Mutations in an antibody Fv directed at the PQT3-like DWNN domain

The target is the DWNN domain of the Arabidopsis thaliana E3 ubiquitin ligase PQT3-like: IYYKFKSARDYDTIAMDGPFISVGILKDKIFETKHLGTGKDLDIVVSNAQTNEEYLDEAMLIPKNTSVLIRRVP

The starting binder is an antibody Fv: VH: EVQLVQSGAEVKKPGASVKVSCKASGYTHTQNLSHWVRQAPGQGLEWIGYIITNNGDTTYARKFQGRVTMTADTSTSTVYMELSSLRSEDTAVYYCARPQHLYLPYFAYWGQGTLVTVSS VL: DVQVTQSPSSLSASVGDRVTITCRSSQSSQIFGGYNYLSWYLHKPGKAPQLLIYEVSKRASGVPDRFSGSGSGTDFTLTISSLQPEDFATYYCQQLGESTWTFGQGTKVEIK

In silico complex, binder last:
Amino acid sequence: IYYKFKSARDYDTIAMDGPFISVGILKDKIFETKHLGTGKDLDIVVSNAQTNEEYLDEAMLIPKNTSVLIRRVP
Amino acid sequence: EVQLVQSGAEVKKPGASVKVSCKASGYTHTQNLSHWVRQAPGQGLEWIGYIITNNGDTTYARKFQGRVTMTADTSTSTVYMELSSLRSEDTAVYYCARPQHLYLPYFAYWGQGTLVTVSS
Amino acid sequence: DVQVTQSPSSLSASVGDRVTITCRSSQSSQIFGGYNYLSWYLHKPGKAPQLLIYEVSKRASGVPDRFSGSGSGTDFTLTISSLQPEDFATYYCQQLGESTWTFGQGTKVEIK
Repeated sequence: IYYKFKSARDYDTIAMDGPFISVGILKDKIFETKHLGTGKDLDIVVSNAQTNEEYLDEAMLIPKNTSVLIRRVP
Repeated sequence: EVQLVQSGAEVKKPGASVKVSCKASGYTHTQNLSHWVRQAPGQGLEWIGYIITNNGDTTYARKFQGRVTMTADTSTSTVYMELSSLRSEDTAVYYCARPQHLYLPYFAYWGQGTLVTVSS
Repeated sequence: DVQVTQSPSSLSASVGDRVTITCRSSQSSQIFGGYNYLSWYLHKPGKAPQLLIYEVSKRASGVPDRFSGSGSGTDFTLTISSLQPEDFATYYCQQLGESTWTFGQGTKVEIK
């Protein structure tokens, strides 16, 4: 998975163990990698970089090699 | 509106191969799961596998490993499923199916089905 | 691979009846961080299958509220609260494993 904050220039990557990752797990890995604290007081919204559609259901599955945009929300 | 239109019915002999097409219209994401499912007469639905349309990555059910090949042509919004070494038990209606959106793992859109008959 | 078994294989019912179909998987449905990817489909001869229920209990767009899903772990149910003439069909549950999709063998709902 390629990800970046909406205002960032370049994508970072997250390694995957299989062909899919749930949105929930992806968010957890982003919190860990970016040191966003425990994550309890803040959330992030993940969107598809090509369509701008938001992944609002944490049960949604994202295949490997997908590019996503991240924005923080209260 | 998304529509999935499949190629017409086929009659084949045992040992032959068949290639079924499925054309998407209305729009296509750059990346989507395109699944194939079949139903033999008097039997239930059987998942065959999927292809990720923009990169060609495939996963096949164990039963079909070695006999099925899926390909995609993004310029025509068409996916193909080829089944080789056909047997009489491969007689079935073959469906392509896709999620409603991006990576919902549920088959919201279905093609009309393609009857493949394998007879001697 | 996940194995999925439906019960019953067939049933006869009248319009207005309450119908319950069960689906049991060989493994827990808590794959991919505890999310349950069990779905239900309706299939009539000569027509493409139709998605009814996703994520155990969520109705797909346009599906009447007489259809409901429930369950957890390995045991799931589809309930039709008041059977209508258009509901006579074969119903399939489907479970997602790690990278494979498995249908149950189907439950045929017939006119009594």

The site combines a hydrophobic surface, formed by target Pro19, Phe20, Met60, Leu61 and Pro63, with a more polar stretch from Asn48 to Glu58. At the outset, both antibody chains surround target Phe20, the heavy-chain CDR3 lies along Met60 and Leu61, and the light-chain CDR1 reaches Ser22, Glu58 and Ala59. Numbering is sequential along each chain, and residues without a heavy-chain or light-chain label belong to the target. All structures here are modelled, so every effect on binding is a prediction rather than a measurement.

The first step changes heavy-chain leucine 33, which rests against target Phe20, to isoleucine. Computed binding stays about the same, and the starting design remains the current lead. Isoleucine keeps the contact, suggesting that either isomer fits. Heavy-chain Gln31 also reaches Gln50 and Thr51, without evident benefit.

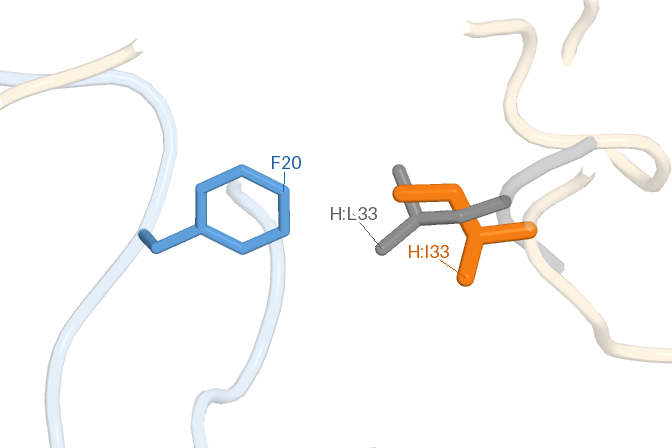
Heavy-chain leucine 33 to isoleucine beside Phe20, with the old side chain in gray, the new one in orange and the target in blue. These views use one predicted model apiece and draw its polar contacts as dashes; some don't hold up in repeat predictions, and the text doesn't count them.

The next step pairs heavy-chain glutamine 31 to asparagine with light-chain phenylalanine 32 to tyrosine. The glutamine grazes target Pro63 and Thr66, while the phenylalanine lies against Phe20 and Leu61. The variant scores level with the current lead and is set aside. Asparagine only brushes Asn48, and tyrosine preserves the ring's contacts, so its hydroxyl appears to add little.

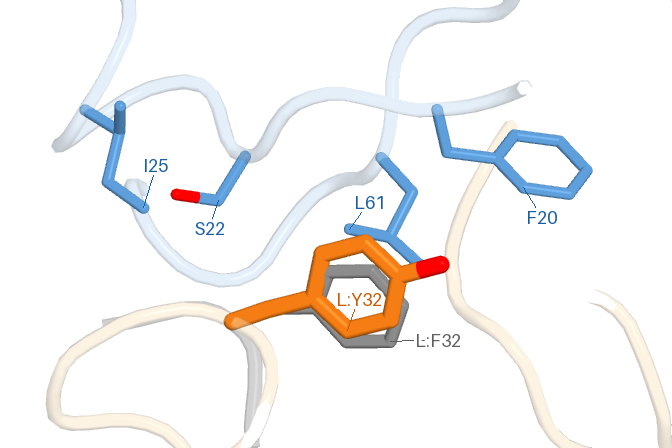
Light-chain phenylalanine 32 to tyrosine, with target Phe20, Ser22, Ile25 and Leu61.

Light-chain tryptophan 101, another neighbor of target Phe20, is then mutated to tyrosine. The modelled interaction is essentially unchanged, and tryptophan stays. The smaller ring scarcely reaches Phe20, but new heavy-chain contacts with Thr51, Glu53 and Met60 may compensate.

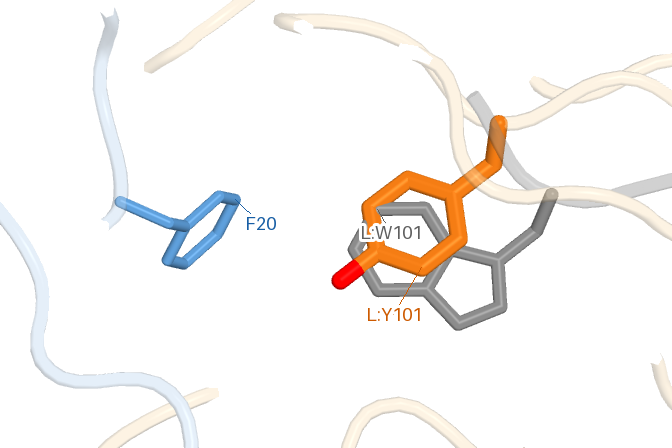
Light-chain tryptophan 101 to tyrosine, with target Phe20.

Three light-chain mutations follow together: glycine 33 to valine, tyrosine 35 to methionine and tryptophan 101 to phenylalanine. The glycine skims target Ile25, the tyrosine covers Ser22, Glu58 and Ala59, and the tryptophan meets Phe20. The set is computed to be neutral and is not kept. Valine gains Leu61, and the other replacements hold their predecessors' partners. However, the binder shifts and heavy-chain Tyr103 loses its backbone hydrogen bond to Leu61, so gains and losses may cancel.

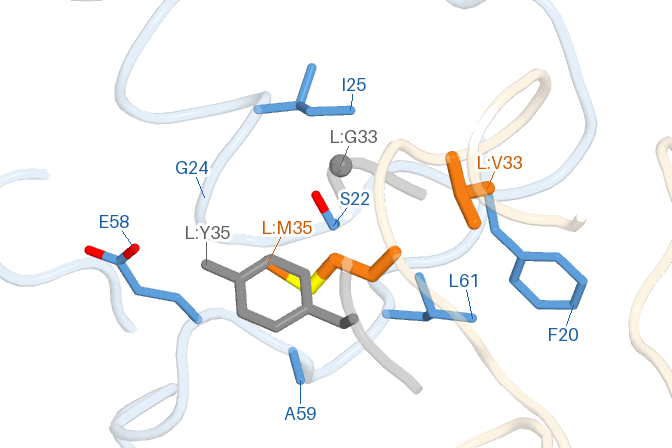
Light-chain tyrosine 35 to methionine and glycine 33 to valine, with target Phe20, Ser22, Ile25, Glu58, Ala59 and Leu61.

The fifth step combines heavy-chain tyrosine 50 to tryptophan, heavy-chain proline 105 to phenylalanine and light-chain leucine 96 to valine. The tyrosine contacts target Phe20, and the proline sits on Leu61, which the leucine just reaches. Computed binding hardly moves, and the current lead stands. Both new aromatic residues keep the old partners, while valine has no stable contact. The binder shifts, again losing the backbone bond to Leu61, perhaps offset by a hydrogen bond from heavy-chain Thr30 to Glu53.

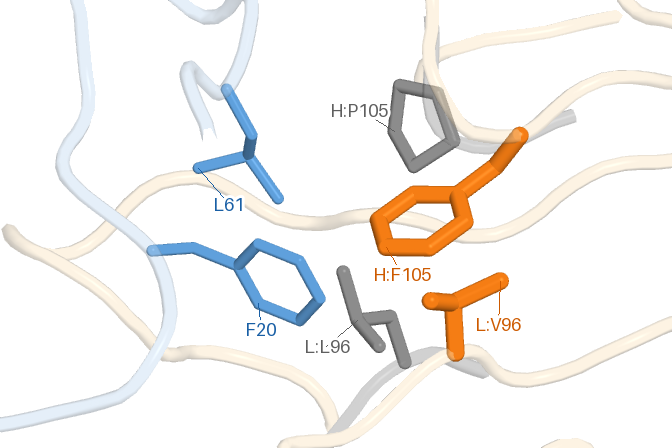
Heavy-chain proline 105 to phenylalanine and light-chain leucine 96 to valine, with target Phe20 and Leu61.

Next come heavy-chain leucine 33 to tryptophan and heavy-chain isoleucine 52 to tyrosine, at positions touching target Phe20 and Pro63, respectively. Computed binding goes up, and this variant becomes the current lead. Tryptophan spans both Phe20 and Pro63, whereas tyrosine has no persistent contact in this model. The broad indole plausibly suits the hydrophobic surface, although the paired change leaves the credit unresolved.

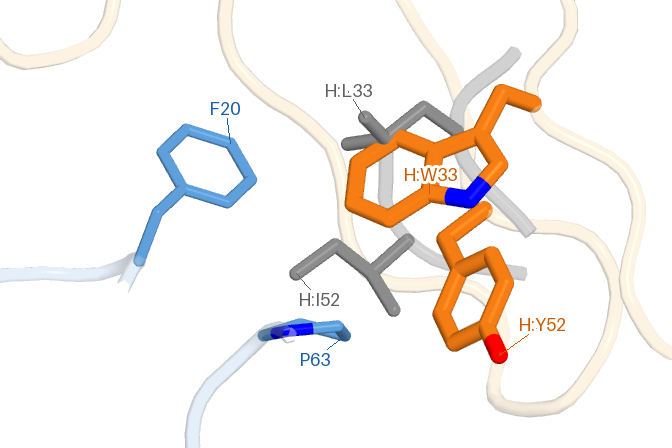
Heavy-chain leucine 33 to tryptophan and isoleucine 52 to tyrosine, with target Phe20 and Pro63.

The seventh step changes light-chain tyrosine 35 to lysine. In the current lead, this tyrosine lies across target Ser22, Gly24, Glu58 and Ala59 and hydrogen bonds to Glu58. The modelled interaction gets weaker, so tyrosine is retained. Lysine makes only glancing contact with Glu58 and Ala59, and a salt bridge between light-chain Lys58 and target Asp57 disappears. A positive charge near acidic residues apparently does not repay the lost packing.

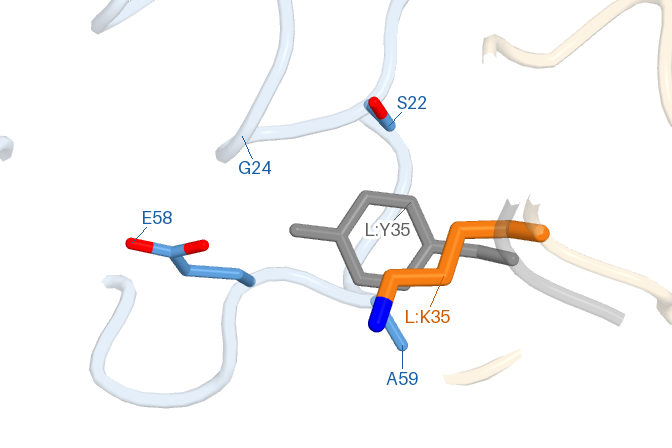
Light-chain tyrosine 35 to lysine, with target Ser22, Gly24, Glu58 and Ala59.

Heavy-chain leucine 102 to lysine is then tried with heavy-chain proline 105 to phenylalanine and light-chain phenylalanine 32 to tyrosine. The leucine lightly touches target Glu53, and the other two positions contact Leu61. The variant scores far below the current lead and is discarded. It cannot be placed reliably on the target, so contacts offer no explanation. Lysine is a reasonable suspect because the other mutations appear in earlier neutral combinations, but those involve a different background.

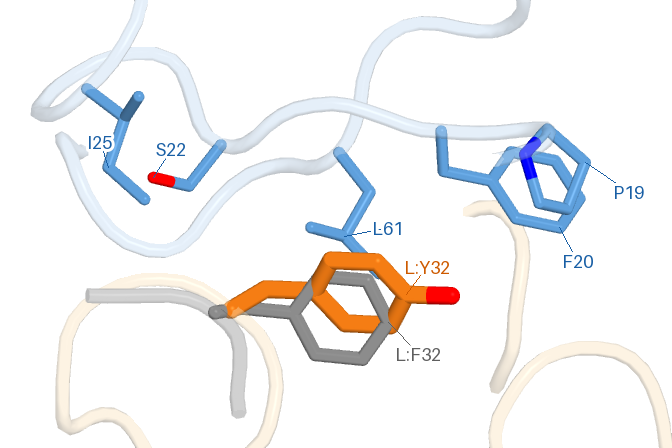
Light-chain phenylalanine 32 to tyrosine, with target Pro19, Phe20, Ser22, Ile25 and Leu61.

The ninth step introduces heavy-chain asparagine 54 to glutamine, heavy-chain tyrosine 103 to glycine and light-chain serine 99 to tryptophan. Beforehand, the asparagine has no stable partner, the tyrosine rests on target Met60, and the serine meets Pro19. The combination is computed to be favorable, and all three mutations are carried forward. The longer glutamine hydrogen bonds to Asn48 and Gln50, and glycine makes a backbone hydrogen bond with Leu61. Tryptophan covers Asp17 through Phe20 and hydrogen bonds to the Phe20 backbone. Wider coverage of both polar and hydrophobic surfaces probably explains the gain, though no mutation is tested alone.

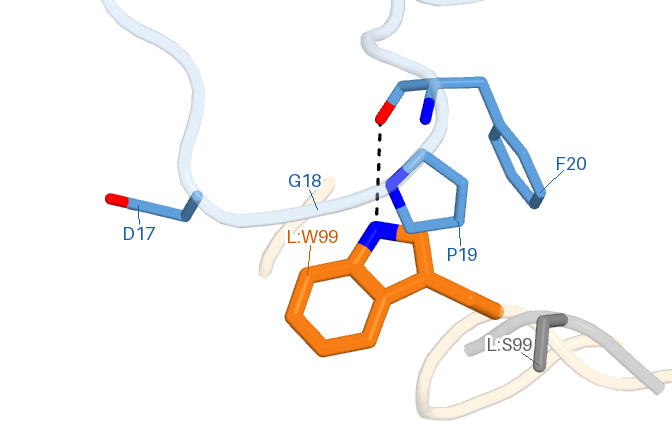
Light-chain serine 99 to tryptophan, with target Asp17, Gly18, Pro19 and Phe20.

Heavy-chain histidine 101 to glutamine and light-chain isoleucine 31 to leucine alter residues that only graze target Met60 and Ile25, respectively. The pair is expected to make little difference and is not adopted. Both replacements remain peripheral, which may explain the result, although light-chain hydrogen bonds to Ser22 and Glu58 are lost.

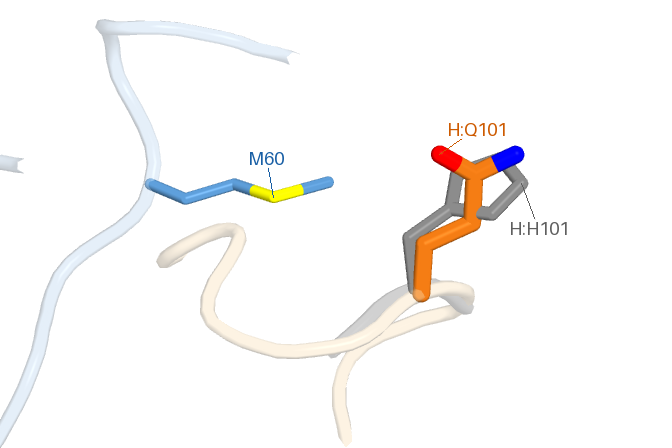
Heavy-chain histidine 101 to glutamine, with target Met60.

Heavy-chain histidine 101, still at the edge of target Met60, is next mutated to glycine. Computed binding goes up slightly, and glycine joins the current lead. It makes no lasting contact itself, but heavy-chain Leu104 now reaches Ala59. Removing the side chain may let the loop settle a little closer.

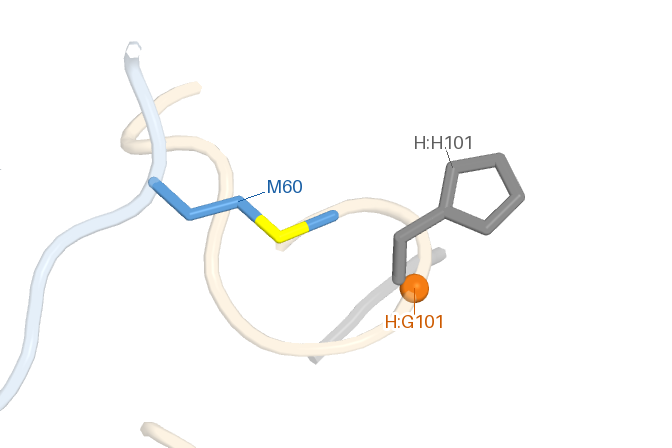
Heavy-chain histidine 101 to glycine, with target Met60.

The twelfth step combines heavy-chain glutamine 31 to tyrosine, heavy-chain leucine 102 to isoleucine and light-chain tyrosine 35 to leucine. In the current lead, the glutamine hydrogen bonds to target Asn48 and Tyr55, the leucine contacts Glu53, Tyr55 and Met60, and the tyrosine covers Ser22, Gly24, Glu58 and Ala59. The modelled interaction holds steady, and the mutations are dropped. The new tyrosine lies against Gln50 and Thr51, isoleucine keeps Glu53 and Tyr55, and the new leucine retains only Ala59. Fresh packing, including heavy-chain Asp57 against Lys64, may balance the lost hydrogen bonds.

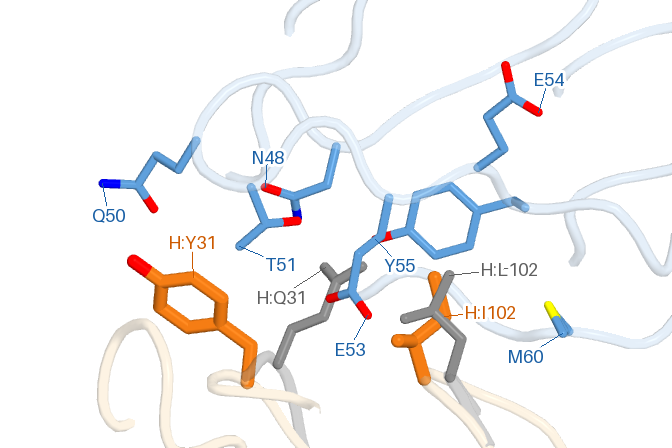
Heavy-chain leucine 102 to isoleucine and glutamine 31 to tyrosine, with target Asn48, Gln50, Thr51, Glu53, Tyr55 and Met60.

Another step makes heavy-chain leucine 102 to tryptophan, heavy-chain glycine 103 to methionine and light-chain tyrosine 35 to valine. The leucine and tyrosine start with the same partners as before, and the glycine bonds to the backbone of target Leu61. This set is expected to hurt binding and is rejected. Tryptophan keeps the leucine's partners, and methionine preserves the backbone bond while adding Tyr55 and Met60. Valine, however, reaches only Ala59, and heavy-chain Gln54 loses its hydrogen bond to Asn48. Because a similar light-chain loss is tolerated in the previous step, added bulk in the heavy-chain loop may contribute.

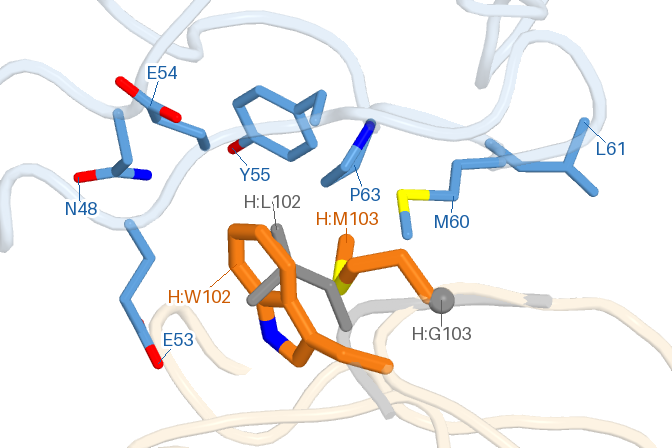
Heavy-chain leucine 102 to tryptophan and glycine 103 to methionine, with target Asn48, Glu53, Tyr55, Met60 and Leu61.

Heavy-chain leucine 102 to phenylalanine is then tested alone, at the position touching target Glu53, Tyr55 and Met60. Computed binding goes down, and leucine stays. Phenylalanine loses Met60, heavy-chain Leu104 leaves Ala59, and heavy-chain Gln54 again loses its bond to Asn48. Isoleucine also gives up Met60, in a neutral combination, so the likelier cause is that an aromatic ring disturbs neighboring contacts.

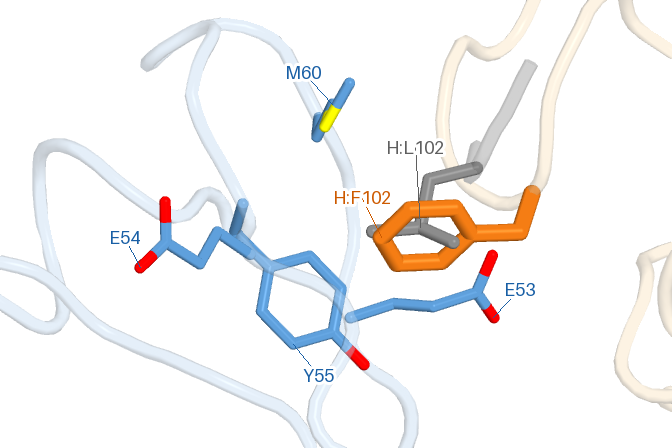
Heavy-chain leucine 102 to phenylalanine, with target Glu53, Glu54, Tyr55 and Met60.

The best design overall comes from the eleventh step and carries heavy-chain Trp33, Tyr52, Gln54, Gly101 and Gly103 with light-chain Trp99. Its predicted binding is far above that of the starting design, and its interface is modelled with moderate confidence.

Its sequence is: VH: EVQLVQSGAEVKKPGASVKVSCKASGYTHTQNWSHWVRQAPGQGLEWIGYIYTQNGDTTYARKFQGRVTMTADTSTSTVYMELSSLRSEDTAVYYCARPQGLGLPYFAYWGQGTLVTVSS VL: DVQVTQSPSSLSASVGDRVTITCRSSQSSQIFGGYNYLSWYLHKPGKAPQLLIYEVSKRASGVPDRFSGSGSGTDFTLTISSLQPEDFATYYCQQLGEWTWTFGQGTKVEIK

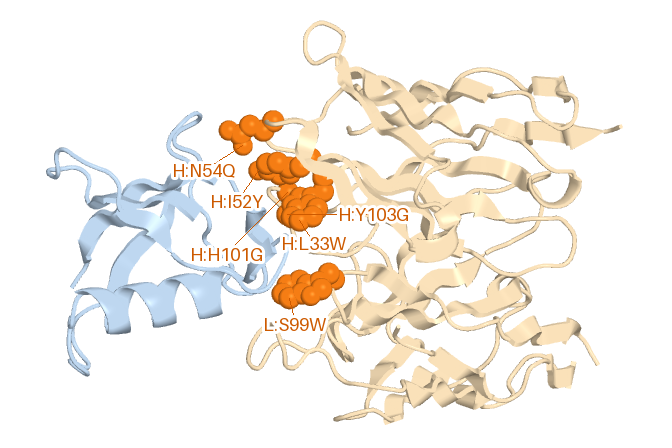
The whole final complex, with the target in pale blue, the binder in pale orange and side chains that differ from the start as orange spheres.

The predictions favor broad aromatic coverage of target Phe20, Leu61 and Pro63. Heavy-chain Trp33 spans this surface, supported by heavy-chain Tyr50 and Tyr52 and light-chain Phe32, Tyr37 and Trp101, while light-chain Trp99 extends over Asp17 to Phe20. The polar edge around Asn48, Gln50 and Glu53 appears to suit hydrogen-bonding side chains, here heavy-chain His29, Thr30, Gln31 and Gln54. In the heavy-chain CDR3, the favored pattern is glycine at 101, a medium aliphatic residue at 102 and a backbone hydrogen bond from 103 to target Leu61. The models argue against lysine in place of light-chain Tyr35 and aromatic bulk at heavy-chain position 102 and, less certainly, against lysine at that heavy-chain position.